# A nanobody interface with Immunity protein 51

The starting design is a 120-residue nanobody (VHH) modelled against Immunity protein 51 of a polymorphic toxin system from Pseudomonadota. All structures and binding outcomes here are computed by structure prediction, and none is measured experimentally.

Target sequence: MSDDRTDRSSYAPFILMDRNGHRSLLLAEPGMEAKQHLFAEREDQGWSGNGYDWGSLAQVVVAERLPQLQGRLRFDPEAGMLSVTGERADLEALGAAMRAVYRDDDALRDLLSRAELD

Starting design: ELQLVESGGGLVQAGGSLTVSCAASGRTSSILWMGWSRQAPGKERELVAGISRIGTIYYADTVKGRFTISRDNAKNTLYLQMNSLKPEDTAMYYCAANVLSRRSKPVTYWGQGTQVTVSG

Structure prediction before any mutation:
Amino acid sequence: MSDDRTDRSSYAPFILMDRNGHRSLLLAEPGMEAKQHLFAEREDQGWSGNGYDWGSLAQVVVAERLPQLQGRLRFDPEAGMLSVTGERADLEALGAAMRAVYRDDDALRDLLSRAELD
Amino acid sequence: ELQLVESGGGLVQAGGSLTVSCAASGRTSSILWMGWSRQAPGKERELVAGISRIGTIYYADTVKGRFTISRDNAKNTLYLQMNSLKPEDTAMYYCAANVLSRRSKPVTYWGQGTQVTVSG
């Protein structure tokens, strides 16, 4: 019996992969494309809506909402995917916070504006 | 780039108080979070306290109620007020800052550290 505790629904569109000791939180291109229009509003500021950008947003979410996770996560972004590695409980907390932002366009716009306040 | 310079460390008796400071200079506008970590000889570095750009504060359980973090945004300076100091608080205290990156990997800047030694 394989040890597969992957959760594809609780944090959708984020996938909490947990299989045979490998644990990560993933956001793939379909999830990123569904919110591309919000990033397009800020294209002149360098946002493209890819996995690196979602990684930047996740950094802000950790700093602002989940400070206990500072230093506990490993980000492995690519243009087509965000991947975050860590302990399951930490990834569950991140997944819940990221889903909350994902499902609320005003929250996502606000987060984008704060990530560009220089 | 971003530079972090700590000051205010020293020798203090158990039960005493000390404030350490961290002045940030350079590209300070991208800072998401600043904090203090400490490392005693032979031990791993420990996150002690942190404050986000919007004021979210974290303290490690070992220092709650004794340490207070604060920030002066006009001077880009971070403070850690340490009260009721114990010999176990003896460590090199490092200022750290997480800077927003257009890559997902966090970029963490570190100061050179300031030594706090608690005798008794």

Residues are numbered sequentially along each chain, without an antibody numbering scheme. The nanobody sits on a largely helical surface. In CDR1, L32 rests on target Q59 and V60, and W33 on target Q70. In CDR2, I54, T56 and Y58 cover target E64, P67 and Q68. CDR3 places L100 against target S56 and A115, and its N98 hydrogen-bonds to target Q70.

All edits are in the binder. Each mutant is built on, and compared with, the incumbent, the best design up to that point.

## CDR3 and the neighbouring loops

S29H+R102Y replaces a CDR1 serine that grazes target L117 and D118, and a CDR3 arginine that lies on target W47 and hydrogen-bonds to the backbone of Q45 and G46. Predicted affinity decreases. The mutant has no reliable placement, possibly because tyrosine cannot reproduce the hydrogen bonds of arginine, although the histidine may also contribute.

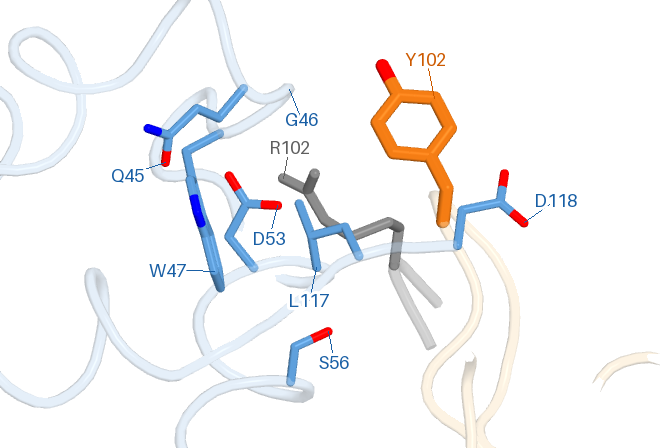
R102Y is shown near target Q45, G46 and W47, with the old side chain gray, the new one orange and target residues blue. The close-ups each come from a single predicted structure, whose polar contacts are dashed; some don't hold up in repeat predictions, and the text doesn't count them.

L32V+S101N shortens the leucine on target Q59 and V60 and enlarges a CDR3 serine in light contact with target S56 and Q59. The pair is predicted to be severely damaging, and its contacts cannot be assigned. Valine may fall short of the helix, or asparagine may crowd the loop.

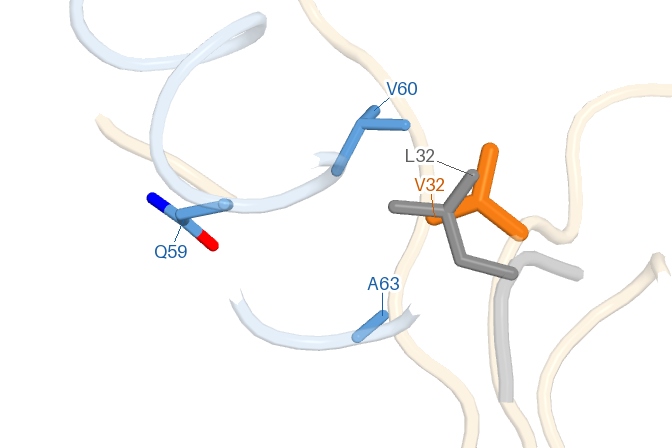
L32V is shown beside target Q59, V60 and A63.

I54L+L100P alters the CDR2 isoleucine against target E64 and the CDR3 leucine against target S56 and A115. Computed binding goes down sharply, with no well-defined complex. Proline restricts the backbone and offers less nonpolar surface, a plausible cost that cannot be separated from the changed branching at binder position 54.

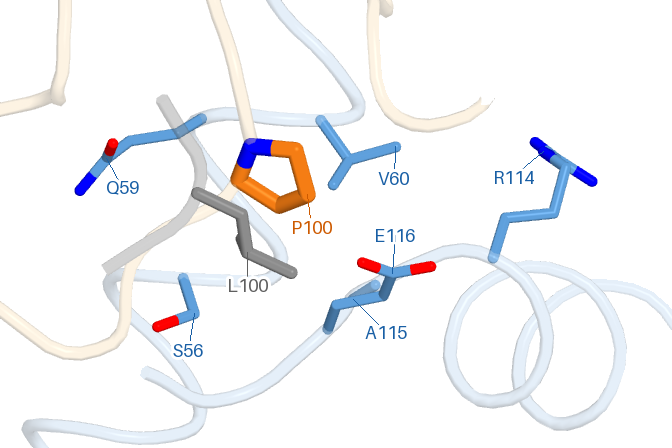
L100P appears among target S56, Q59, A115 and E116.

R103Y+S104G changes adjacent CDR3 residues that both skim target Y52, with the serine also near target P77. These edits are expected to enhance affinity, and the mutant becomes the incumbent. The new residues themselves touch the target only lightly, but binder L100 gains packing with target E116, and binder K105 gains a backbone hydrogen bond to target Q59. The benefit may therefore come from how the whole loop settles.

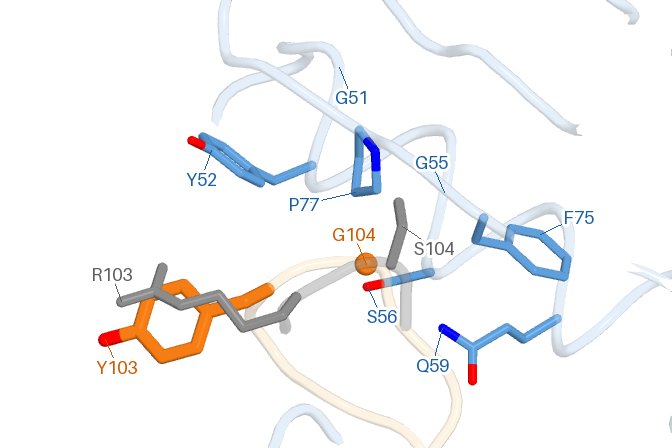
R103Y+S104G is shown with target Y52, Q59, F75 and P77.

S30N+S101G replaces a CDR1 serine at the edge of target E116 and D118, and the serine whose backbone now hydrogen-bonds to target S56. The pair is predicted to be tolerated, with binding about unchanged, and is not carried forward. N30 lies against target E116, while G101 only brushes target Q59. Binder R27 gains a salt bridge to target E116 and binder Y103 meets target Y52, but binder K105 loses its bond to target Q59. The gains and losses may cancel.

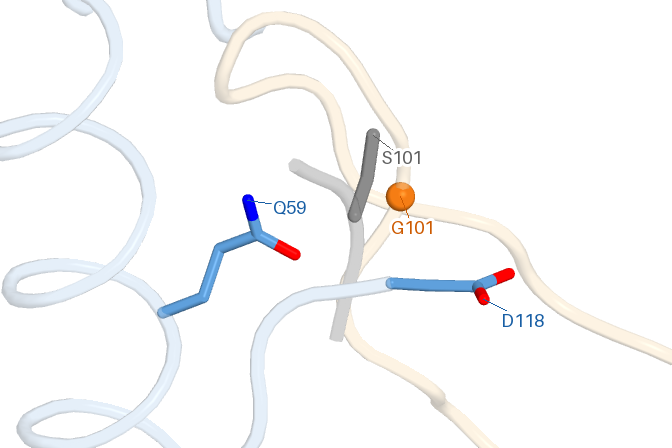
S101G is shown near target Q59 and D118.

W33Y+L100R exchanges the tryptophan covering target A63 and Q70, and the leucine surrounded by target S56, Q59, A115, E116 and L117. Predicted affinity decreases steeply, and the model cannot place the mutant with certainty. A charged side chain may suit the leucine site poorly, and tyrosine offers a smaller aromatic face than tryptophan.

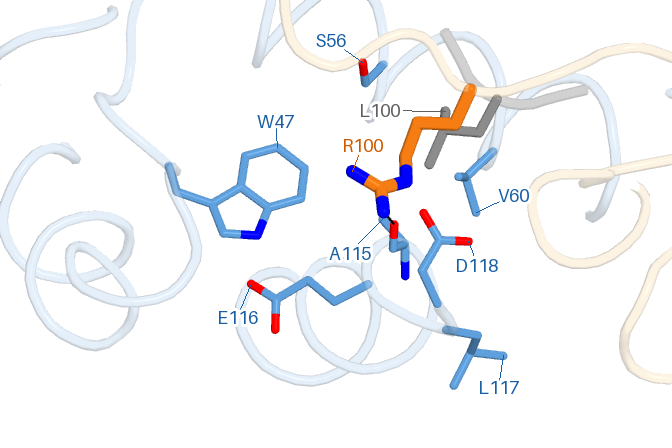
L100R appears with target S56, V60 and A115 through D118.

S101N+Y103W enlarges the serine bonded through its backbone to target S56 and the tyrosine loosely adjoining target Y52 and P77. This combination is predicted to impair binding greatly. No dependable contacts emerge, so crowding within CDR3 is only a possible explanation.

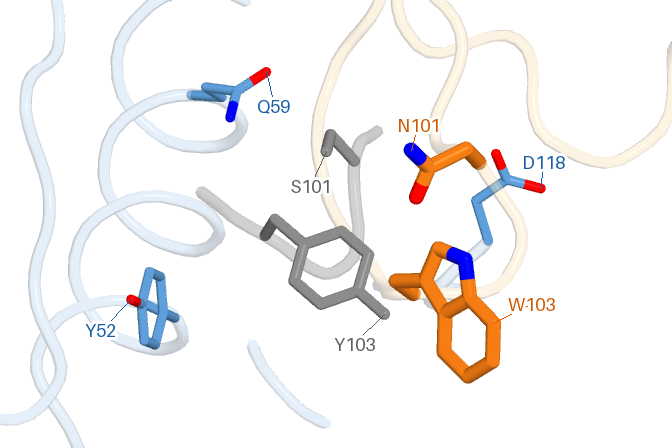
S101N+Y103W is overlaid on the earlier design's pose beside target Y52, Q59 and D118.

## CDR1 and CDR2 along the helical face

S30T+T56S adds a methyl group to the serine near target E116 and D118. It removes one from the CDR2 threonine that rests on target E64 and P67 and hydrogen-bonds to the E64 backbone. Computed binding goes down markedly, leaving the docking uncertain. Serine keeps the hydroxyl, so the lost methyl packing may matter, though an effect of T30 is not excluded.

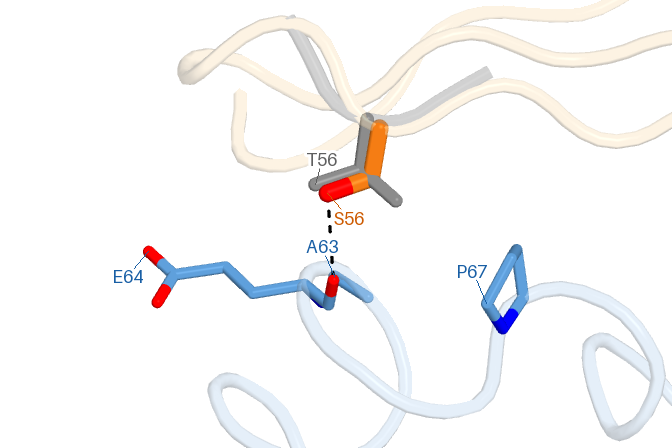
T56S is shown against target A63, E64 and P67.

S52F+R53I replaces a CDR2 serine just touching target A63 and E64, and an arginine hydrogen-bonded to the backbone of target R114. The edits are expected to reduce affinity substantially, and no trustworthy arrangement results. Phenylalanine may be too bulky so near the helix, and the isoleucine side chain cannot donate a hydrogen bond.

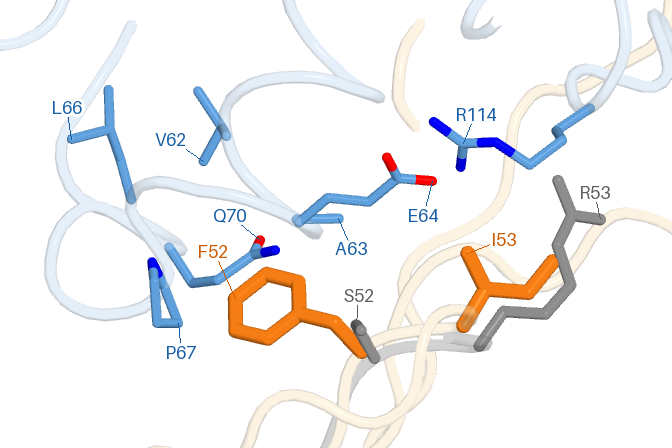
S52F+R53I is superimposed on the earlier design's pose near target A63, E64 and R114.

I54L+S101N changes the isoleucine on target E64 together with the serine bonded to target S56. A large decrease in predicted affinity follows, with the interface unresolved. Both edits also occur in earlier mutants predicted to be damaging, but neither is tested alone, so either or both may be responsible.

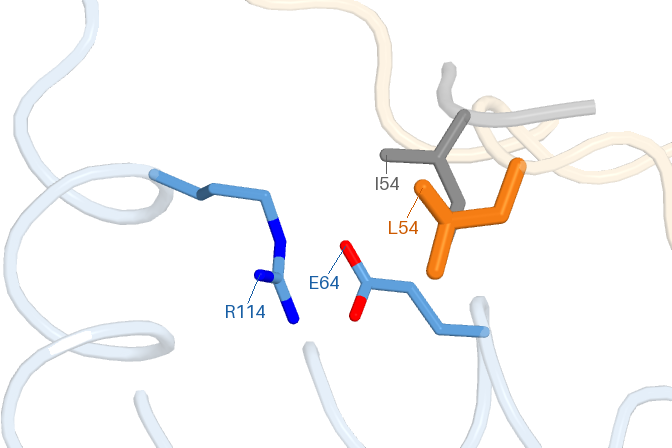
I54L is shown with target E64 and R114.

W33Q+T56Y removes the indole over target A63 and Q70 and puts an aromatic ring in place of the threonine on target E64 and P67. The mutant is predicted to be highly damaging to binding and adopts no clear orientation. Glutamine probably cannot replace the broad packing surface, while tyrosine may overfill the threonine site.

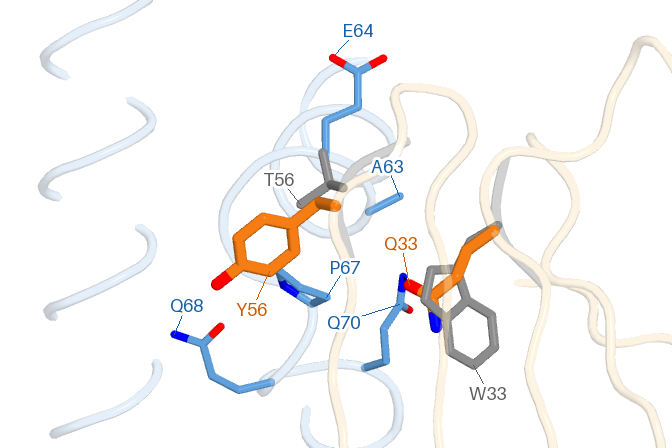
W33Q+T56Y appears along target A63, E64, P67 and Q70.

S30Y+W33N enlarges the serine bordering target E116 and D118 and shrinks the tryptophan on target A63 and Q70. Computed binding goes down heavily, and the new contacts are uncertain. The result fits a need for tryptophan at binder position 33, although the added CDR1 tyrosine could also interfere.

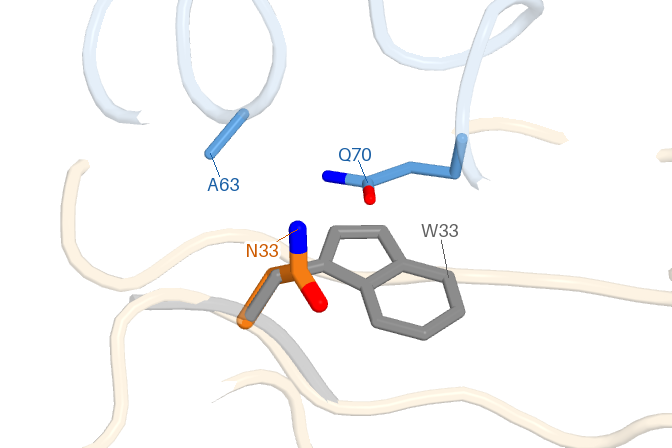
W33N is laid onto the earlier design's pose next to target A63 and Q70.

## Contacts around target Q59 and its flanks

G104S+K105G restores serine at a position lightly touching target Y52, G55, S56, Q59, F75 and P77. It also replaces the lysine that leans on target P77 and bonds through its backbone to target Q59. The pair is predicted to be advantageous and is carried forward.

Both new residues make only slight contact. Elsewhere, binder R102 gains a salt bridge to target D53 and binder Y103 settles on target Y52. The backbone bond of binder S101 moves from target S56 to Q59, and binder L100 loses its packing with target A115. Glycine at position 105 may give CDR3 freedom to rearrange, but its effect is not isolated.

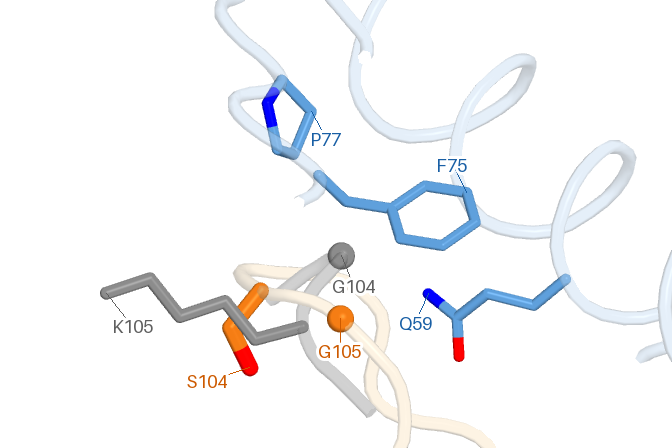
G104S+K105G is shown near target Q59, F75 and P77, with the old binder laid onto the new pose.

Y58R+Y103P replaces the CDR2 tyrosine on target P67 and Q68 and the CDR3 tyrosine on target Y52. It is expected to reduce affinity drastically, and the complex is poorly defined. Lost aromatic packing on both flanks is a plausible cause, perhaps compounded by proline constraining CDR3.

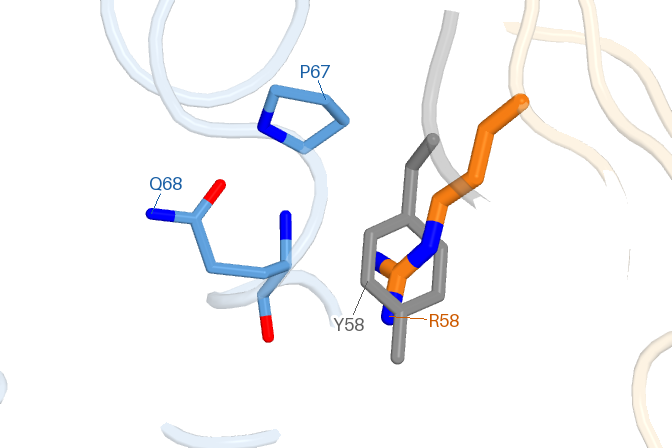
Y58R is shown beside target P67 and Q68.

L32I+V99A changes the branching of the leucine now resting on target Q59 and trims a CDR3 valine that grazes the same residue. Predicted affinity increases, making this mutant the incumbent. The nanobody shifts, with I32 contacting both target Q59 and V60 and A99 making no consistent contact. Binder R27 and S30 gain packing with target D118, as does binder W33 with target A63.

CDR3 meanwhile gives up its salt bridge to target D53, its packing with target Y52 and the bond from S101 to target Q59. Closer seating of CDR1 may outweigh these losses, though neither edit can be credited alone.

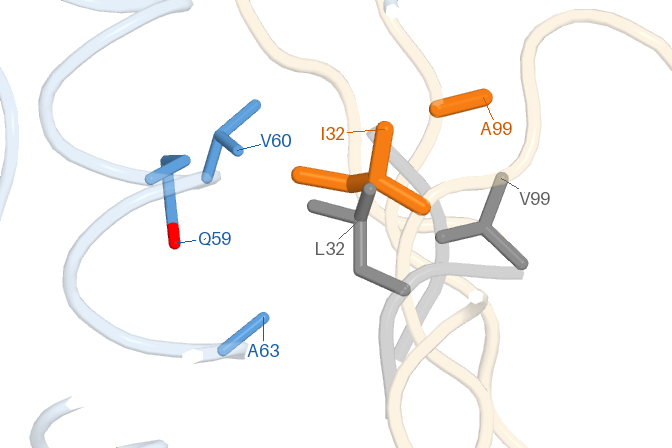
L32I+V99A appears with target Q59, V60 and A63.

I32L+W33G returns leucine to the site on target Q59 and V60 and removes the side chain covering target A63 and Q70. The edits are predicted to impair binding severely, and no reliable complex forms in the model. Earlier incumbents accommodate leucine, which makes loss of the indole the likelier cause, although those designs also carry V99.

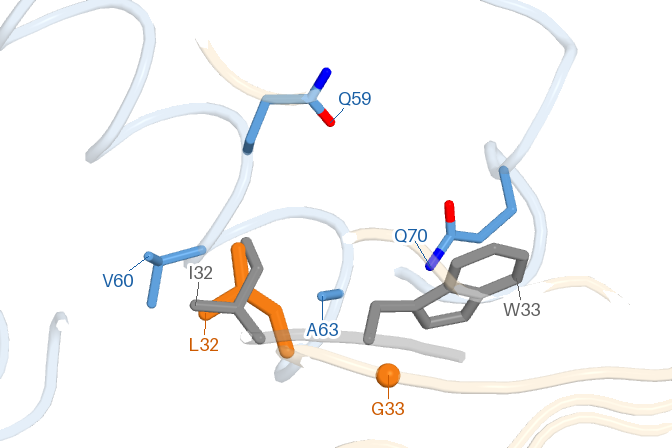
I32L+W33G is shown against target Q59, V60, A63 and Q70.

## The interface as a whole

The best design overall is L32I+V99A+R103Y+K105G relative to the start. Its predicted binding is far better than that of the starting design, and its interface is modelled with confidence.

Final design: ELQLVESGGGLVQAGGSLTVSCAASGRTSSIIWMGWSRQAPGKERELVAGISRIGTIYYADTVKGRFTISRDNAKNTLYLQMNSLKPEDTAMYYCAANALSRYSGPVTYWGQGTQVTVSG

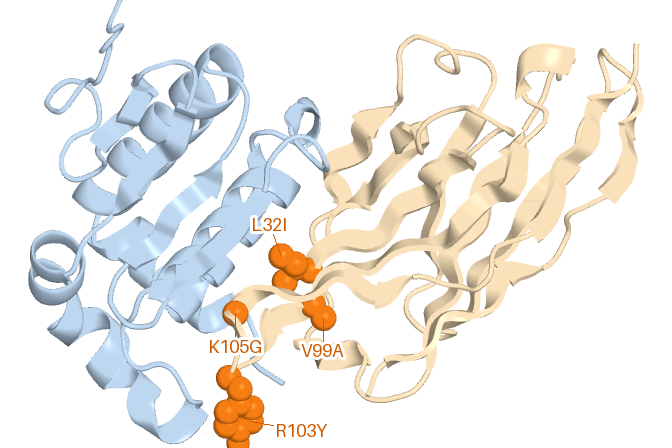
The whole final complex is shown with the target pale blue, the binder pale orange and side chains that differ from the start as orange spheres.

The predictions favor close packing along the target's helical face. This calls for a branched aliphatic residue at binder position 32, isoleucine in the best design, over target Q59 and V60, and tryptophan at 33 over target A63 and Q70. Binder N98 and framework L47 also engage target Q70. In CDR2, small S52, branched I54 and T56, and aromatic Y58 together cover target A63, E64, P67 and Q68.

The target's acidic C-terminal loop is matched by polar partners, with a salt bridge from binder R27 to target D118 and a hydrogen bond from binder S29 to target E116. Binder L100 and R102 lie against target L117 and pair their backbones with that of target D118. Further along CDR3, the favored combination has tyrosine at 103, small residues at 104 and 105, and P106 against target G55, S56 and Q59.

The predictions disfavor mutants that replace binder W33, change the shape of the CDR2 contacts, put proline or arginine at 100, or introduce asparagine at 101. Because every mutant carries paired edits, these preferences are firmer for the combinations than for any single position.